A leucine, set in a helix just beyond a proline and a histidine, was the landmark of our site. It belonged to the target, a RelE/ParE family toxin of a type II toxin-antitoxin system from Pseudonocardiales.

The target sequence, possibly a single domain, was: MYRVVTYPEASDQIDELPPHLLGDYARALDVLAAAPWDGPPHNANNPDAEVRRWLFGPLGVGQVLYLVLEREREVHVLRVVWLELPDD

The binder was a nanobody, which began as: QVQLQESGGGLVQPGGSLRLSCAASGSISSKFIVGWYRQTPGNQRELVATITSRGYTDYADSLKGRFTISRENAENTVYLQMNSLKPEDTAIYYCKYWPLGYGPGGGAYWGQGTQVTVSS

Structure prediction before any mutation:
């Protein structure tokens, strides 16, 4: 298991996370703690990079940007962003 | 350091109710997520409900309407009210705490679990 560490910018973003995405975000954290390398690289041109992204929520509207520190067995959550759905 | 203590489990008849408590102590962040999970033997832990320090909640779809997660602002305690309990709800219930502040040691913490058994 990897230890998940949340950075200040991500913490501020999570404070604004829409309630309907909260469960999906928590499930995303569980996946990142177990298998952080399963997320695609943030930069597709650098597929071995430690900076990766994980989509969550309906239609993949949410995204976690994170850094894998393999030697430390840590995942550092850098940013959490999401798209506002256009209806309603 | 954060320590979590679950309580409130036990034996209950089908249709009954229980309220689980998750008391957190130690260096508690002002920003956090708490989740309740449950686990049956031979299976992985299943997310039941989550709540943030701001009071935002979410639930597993299959449990909507029967379970309610809540917290007390001044207390570091999160509750799971479970109503209309069924034998399928029998499991060990765990709370998990994600501190959302930054810095070293901000990883998630698990409680030890509390057994819930729904049987006549």

Numbering ran sequentially along each chain. Structures and outcomes alike were computed rather than measured, with each effect judged by comparing predicted interfaces.

The first trial put tyrosine in place of the binder's Ile33 in CDR1, tryptophan in place of Thr50 in CDR2 and serine in place of Gly103 in CDR3. The starting design had no reliable pose, so their contacts were unknown. The predicted call was reduced binding. The mutant could not be placed reliably either, and no single edit could be blamed.

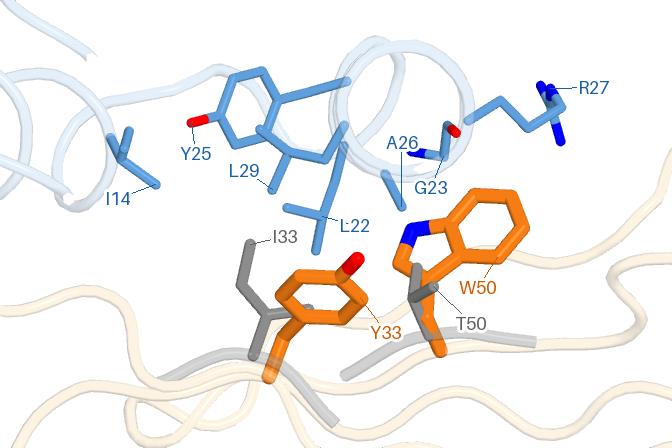
Tryptophan in place of Thr50 and tyrosine in place of Ile33, with old side chains gray, new ones orange and target residues, including Leu22 and Tyr25, blue. These views use one predicted model apiece and draw its polar contacts as dashes; a bond that most other predictions lack is treated as absent in the text.

Next came histidine in place of Asp58 in CDR2. Incorporating it was predicted to reduce affinity. A negative charge had gone, but there were no trustworthy contacts to explain the loss.

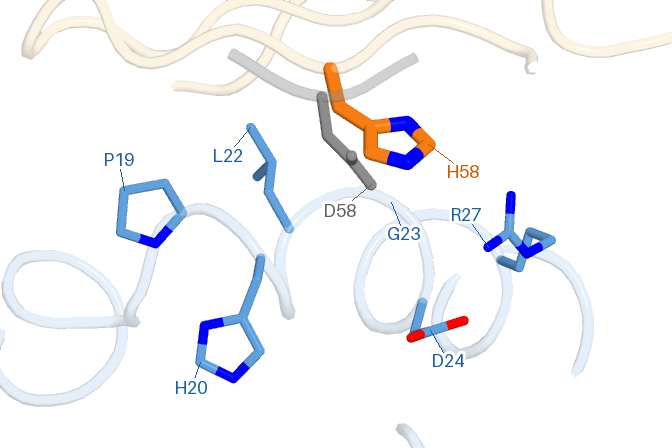
Histidine in place of Asp58, with target Pro19, His20 and Leu22.

Then came proline in place of Ile51 in CDR2, with alanine in place of Lys96 and tyrosine in place of Leu100 in CDR3. If these went ahead, the running best was expected to remain the better binder. Proline may have disturbed a strand, though the pose stayed uncertain.

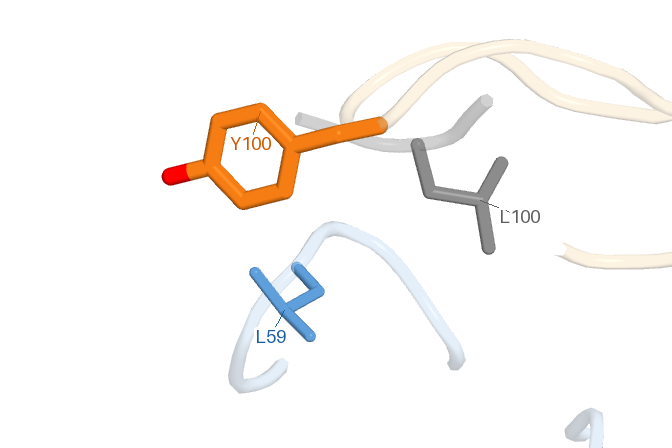
Tyrosine in place of Leu100, with target Leu59 and the old binder laid onto the new pose.

The fourth trial combined aspartate in place of Thr50 with phenylalanine in place of Pro99 and lysine in place of Gly101, both in CDR3. This mutant was predicted to bind less avidly than the running best. Again, no dependable pose showed why.

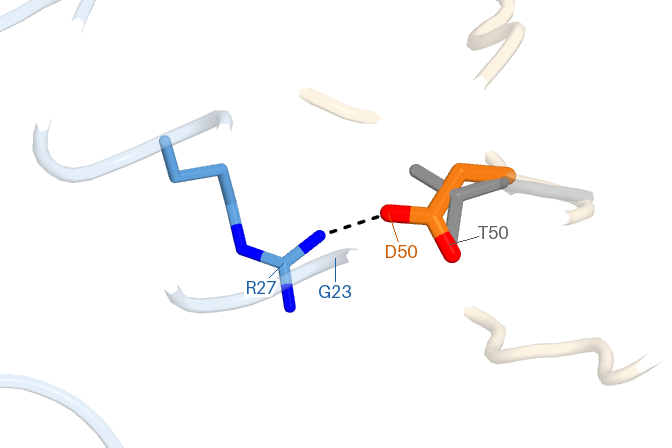
Aspartate in place of Thr50, with target Gly23 and Arg27 and the old binder overlaid on the new pose.

Back in CDR2, phenylalanine went in place of Asp58. The computed verdict was weaker binding. Trading the acid for a hydrophobic ring left the pose unresolved.

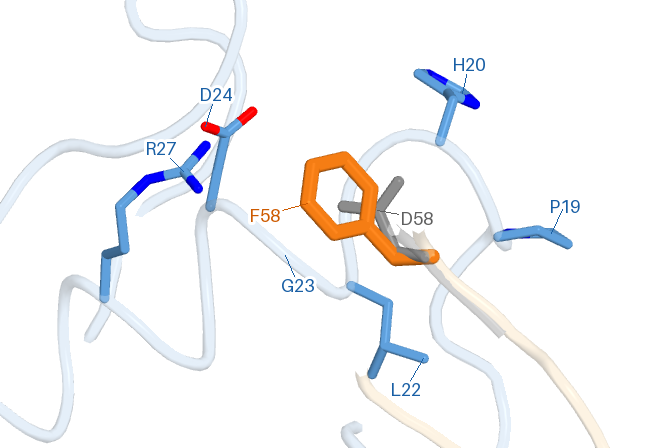
Phenylalanine in place of Asp58, with target Leu22, Gly23 and Arg27.

Glutamine in place of Gly107 added a polar side chain to CDR3. Incorporating it was expected to leave affinity about the same. The binder still had no settled position, and the starting design remained the running best.

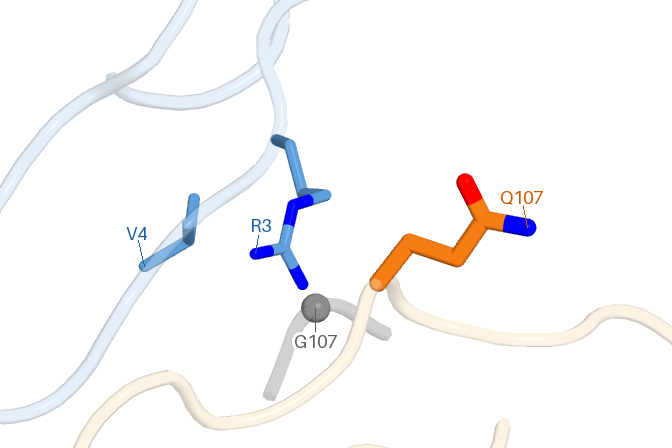
Glutamine in place of Gly107, with target Arg3 and Val4.

The seventh trial put serine in place of Tyr56, a CDR2 residue whose contacts were likewise unknown. With this edit, the running best was predicted to be far outperformed, and serine was carried forward. A credible pose now appeared, in which Ser56 only grazed target Pro19 and Leu22. Since serine contributed so little contact, the gain probably came from removing a ring that obstructed CDR2's approach.

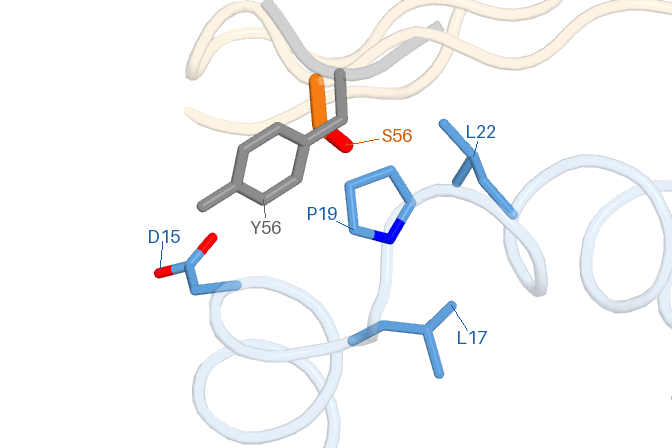
Serine in place of Tyr56, with target Pro19 and Leu22.

Leucine then went in place of Thr50, which rested against target Leu22. The mutant was expected to bind far less avidly than the running best. The new side chain reached target Leu22 and Ala26, but in the binder's framework Tyr37 lost its packing on target Asp30, and Leu47 on target Gly23 and Arg27. The extra bulk seemed to wedge the framework off the helix.

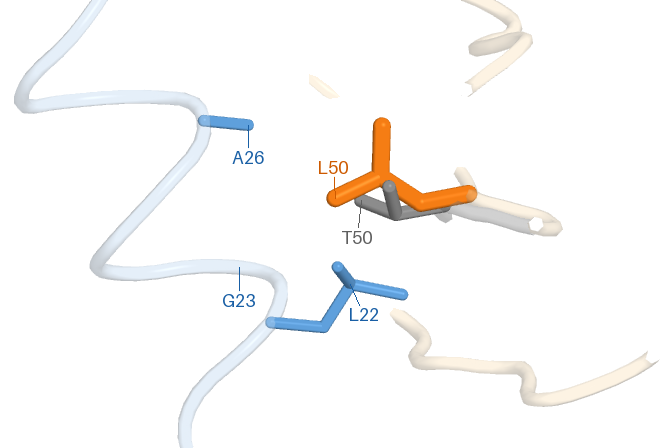
Leucine in place of Thr50, with target Leu22, Gly23 and Ala26.

Nearby in CDR2, isoleucine went in place of Thr52, another neighbour of target Leu22. The predicted call was essentially unchanged binding. Isoleucine added target Ile14, and binder Ser56 settled against target Pro19. However, binder Arg54 lost its salt bridge to target Asp15, and binder Asp58 left target Leu22. Gains and losses may have cancelled, and the edit was not kept.

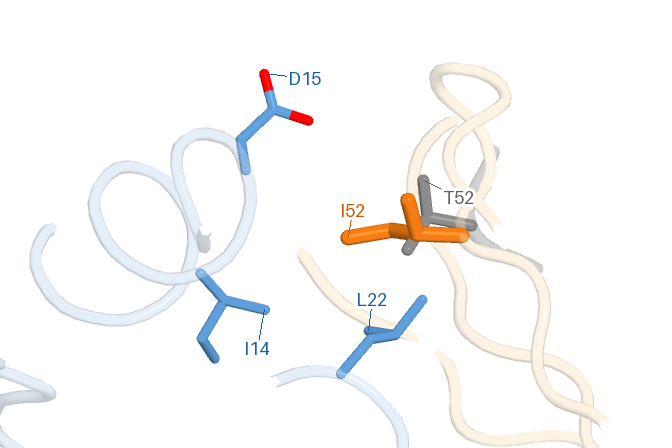
Isoleucine in place of Thr52, with target Ile14, Asp15 and Leu22.

The tenth trial put glutamate in place of Asp58, which lay against target Pro19, His20 and Leu22 and hydrogen-bonded to the backbone of Gly23. Incorporating it was predicted to cut affinity sharply. Glutamate bonded to the target backbone at Leu22 and Gly23 but packed only against His20. Despite new packing by binder Ile33 and Tyr102, framework packing on target Arg27 and Asp30 disappeared. An acid suits the exposed amides at a helix's start, but the longer one probably shifted the binder.

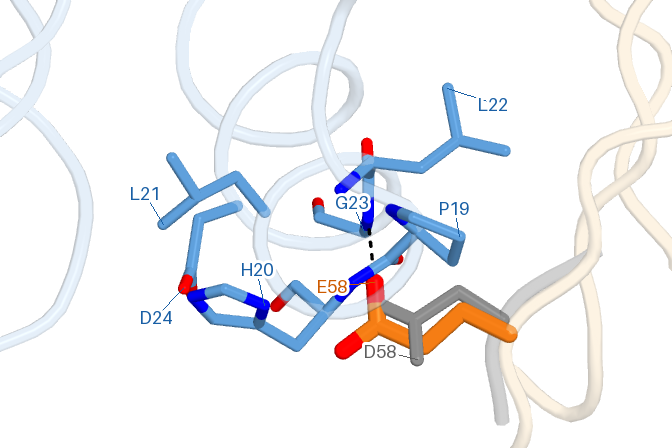
Glutamate in place of Asp58, with target His20, Leu22 and Gly23.

In CDR3, threonine went in place of Gly101, which only brushed target Thr6 and Ser11. If this went ahead, the running best was expected to be outperformed, so threonine was kept. Binder Thr101 and Tyr102 both formed backbone-to-backbone hydrogen bonds with target Thr6. Tyr102 also packed against target Tyr7, and binder Leu100's backbone bonded to target Ser11. Threonine favors an extended backbone and plausibly helped the loop pair with the target's strand.

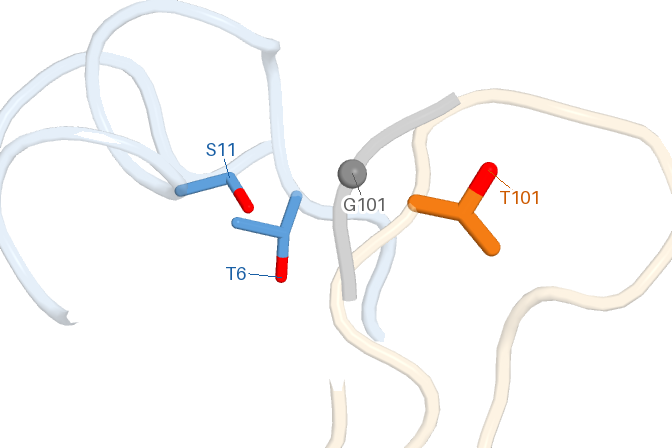
Threonine in place of Gly101, with target Thr6 and Ser11.

Three CDR3 edits came together: serine in place of Pro99, aspartate in place of Gly105 and glutamine in place of Ala108. The proline had skimmed target Thr6, while the others had no lasting contact. This mutant was predicted to bind more avidly and became the running best. Gln108 hydrogen-bonded to the backbone of target Tyr2 and Val4 and, along with binder Trp98, gained packing on Val4. Ser99 and Asp105 added no contacts, making glutamine the likeliest contributor, although no variant isolated it.

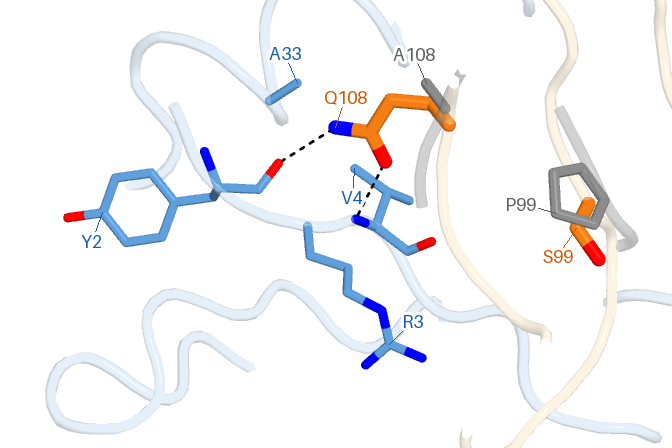
Glutamine in place of Ala108 and serine in place of Pro99, with target Tyr2, Arg3 and Val4.

Next, asparagine went in place of Arg54, the CDR2 residue that leaned on target Asp15 and formed a salt bridge with it. The computed call was no real change in binding, so arginine stayed. Asparagine bonded to the backbone of Asp15 instead, while binder Gly103 lost its bond to target Arg3. The salt bridge appeared replaceable.

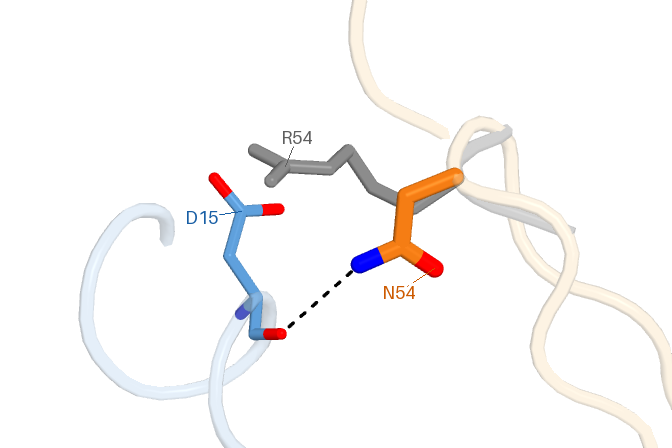
Asparagine in place of Arg54, with target Asp15.

The fourteenth trial put tyrosine in place of Arg54, phenylalanine in place of Tyr102 and lysine in place of Gln108. On the target, the arginine had held Asp15, the old tyrosine Val5 through Tyr7, and the glutamine Tyr2 and Val4. Incorporating these edits was predicted to reduce affinity greatly. The binder could no longer be placed with confidence. Disturbing both loops may have been too much, but the blame could not be divided.

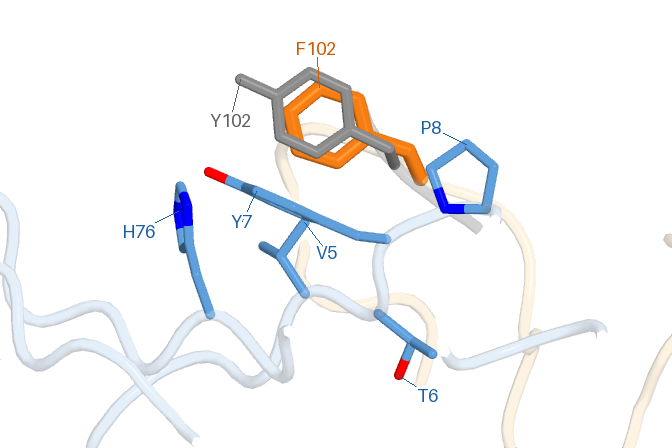
Phenylalanine in place of Tyr102, with target Val5, Thr6 and Tyr7.

Then came arginine in place of Lys31 in CDR1, tyrosine in place of Asp58 and histidine in place of Trp98 in CDR3. On the target, the lysine had paired with Asp12 and Asp15, the aspartate had sat by Leu22 and Gly23, and the tryptophan had touched Val4, Leu29 and Asp30. With these edits, the running best was expected to be matched, and it stayed.

Arg31 kept the salt bridges and added target Ser11, Tyr58 reached target Arg27, and His98 bonded to the backbone of target Val4 but left Asp30. Backbone pairing with target Thr6 was lost, perhaps offsetting the gains.

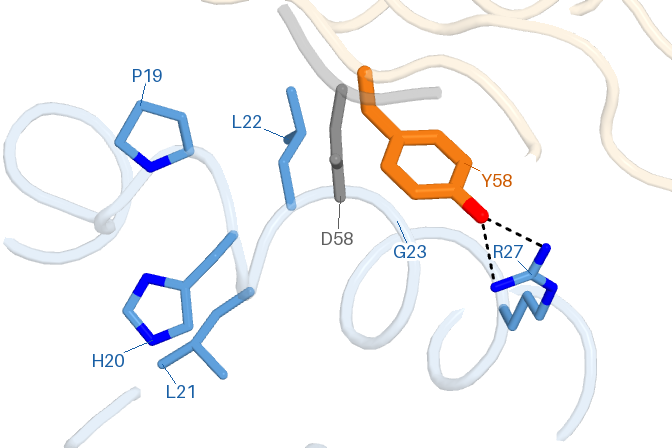
Tyrosine in place of Asp58, with target Leu22, Gly23 and Arg27.

Another trial put isoleucine in place of Thr101, glycine in place of Asp105 and methionine in place of Gln108. The threonine and glutamine had bonded to the target's backbone, while the aspartate had no steady partner. The mutant was predicted to bind far less avidly than the running best. Met108 still touched target Val4 but could not replace glutamine's hydrogen bonds, and Ile101 hardly met target Thr6. Binder Tyr102 and Gly107 lost their backbone pairing too. The strands seemed to have unzipped, outweighing new contacts such as a salt bridge from binder Arg54 to target Glu16.

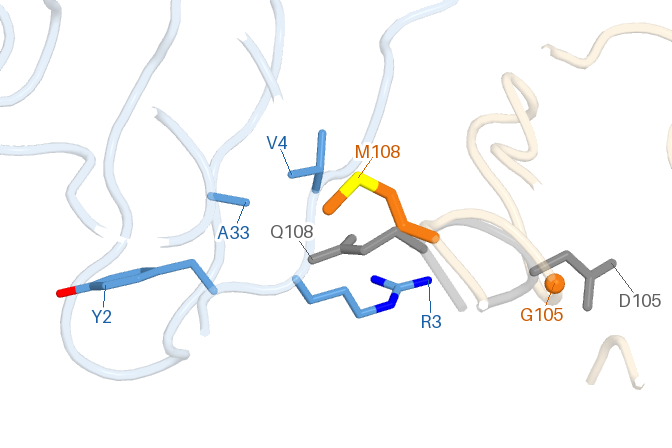
Methionine in place of Gln108 and glycine in place of Asp105, with target Tyr2 and Val4.

Lysine then went in place of Gly107, whose backbone paired with that of target Val4. The predicted call was much weaker binding. Lysine scarcely touched target Arg3 and Val4, binder Gly103 and Gly106 lost their bonds to Arg3, and binder Thr101 lost its bond to target Thr6. The paired loop probably needed glycine's flexibility, and target Arg3 may have repelled lysine. Glutamine had been tolerated here, but in a design with no clear pairing to lose.

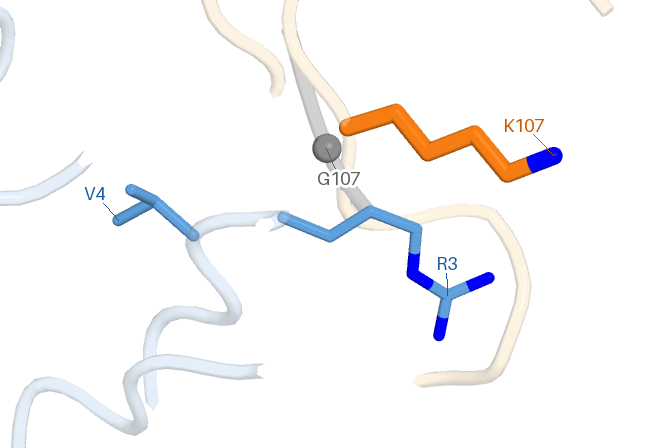
Lysine in place of Gly107, with target Arg3 and Val4.

The eighteenth trial put tyrosine in place of Ser56, leucine in place of Lys96 and isoleucine in place of Leu100. On the target, the serine had grazed Pro19 and Leu22, the lysine had formed a salt bridge with Asp30, and the old leucine had touched Ser11 and Ile14. Incorporating them was expected to lower affinity steeply. No reliable pose survived. That fitted the idea of an obstructive Tyr56, though the other edits could also have mattered.

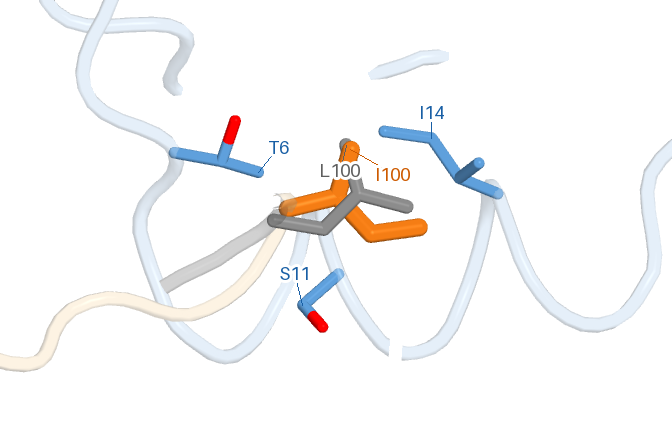
Isoleucine in place of Leu100, with target Thr6, Ser11 and Ile14.

The overall best therefore came from the twelfth trial, carrying Ser56, Ser99, Thr101, Asp105 and Gln108. It had a confidently modelled interface and was predicted to bind far better than the start.

Its sequence was: QVQLQESGGGLVQPGGSLRLSCAASGSISSKFIVGWYRQTPGNQRELVATITSRGSTDYADSLKGRFTISRENAENTVYLQMNSLKPEDTAIYYCKYWSLTYGPDGGQYWGQGTQVTVSS

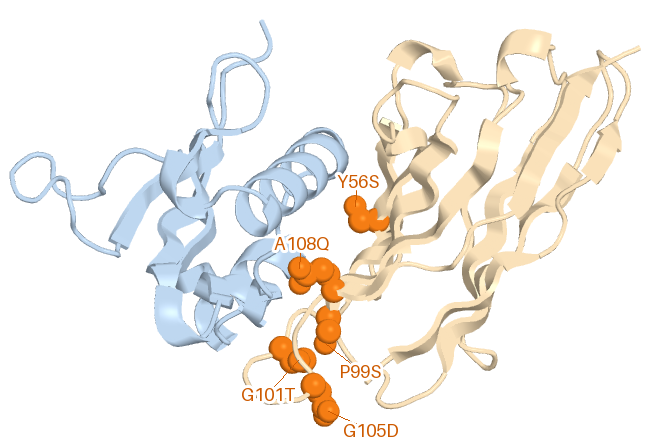
The whole final complex, target pale blue and binder pale orange, with side chains that differ from the start as orange spheres.

So what did this target want? Along its strand, from Arg3 to Thr6, the predictions favored backbone pairing by CDR3, with threonine at binder position 101, tyrosine at 102, glycine at 107 and a hydrogen-bonding amide at 108. Around target Leu22, they favored compact binder residues: threonine at 50, serine at 56 and aspartate at 58. Binder Tyr37, Leu47 and Trp98 supplied packing on the helix, while Lys31, Arg54 and Lys96 met the target's acids, although positions 52 and 54 allowed some variation. The predictions argued against bulk at 50 or 56, a longer acid at 58, lysine at 107, and any added contact that cost the framework its packing or CDR3 its pairing.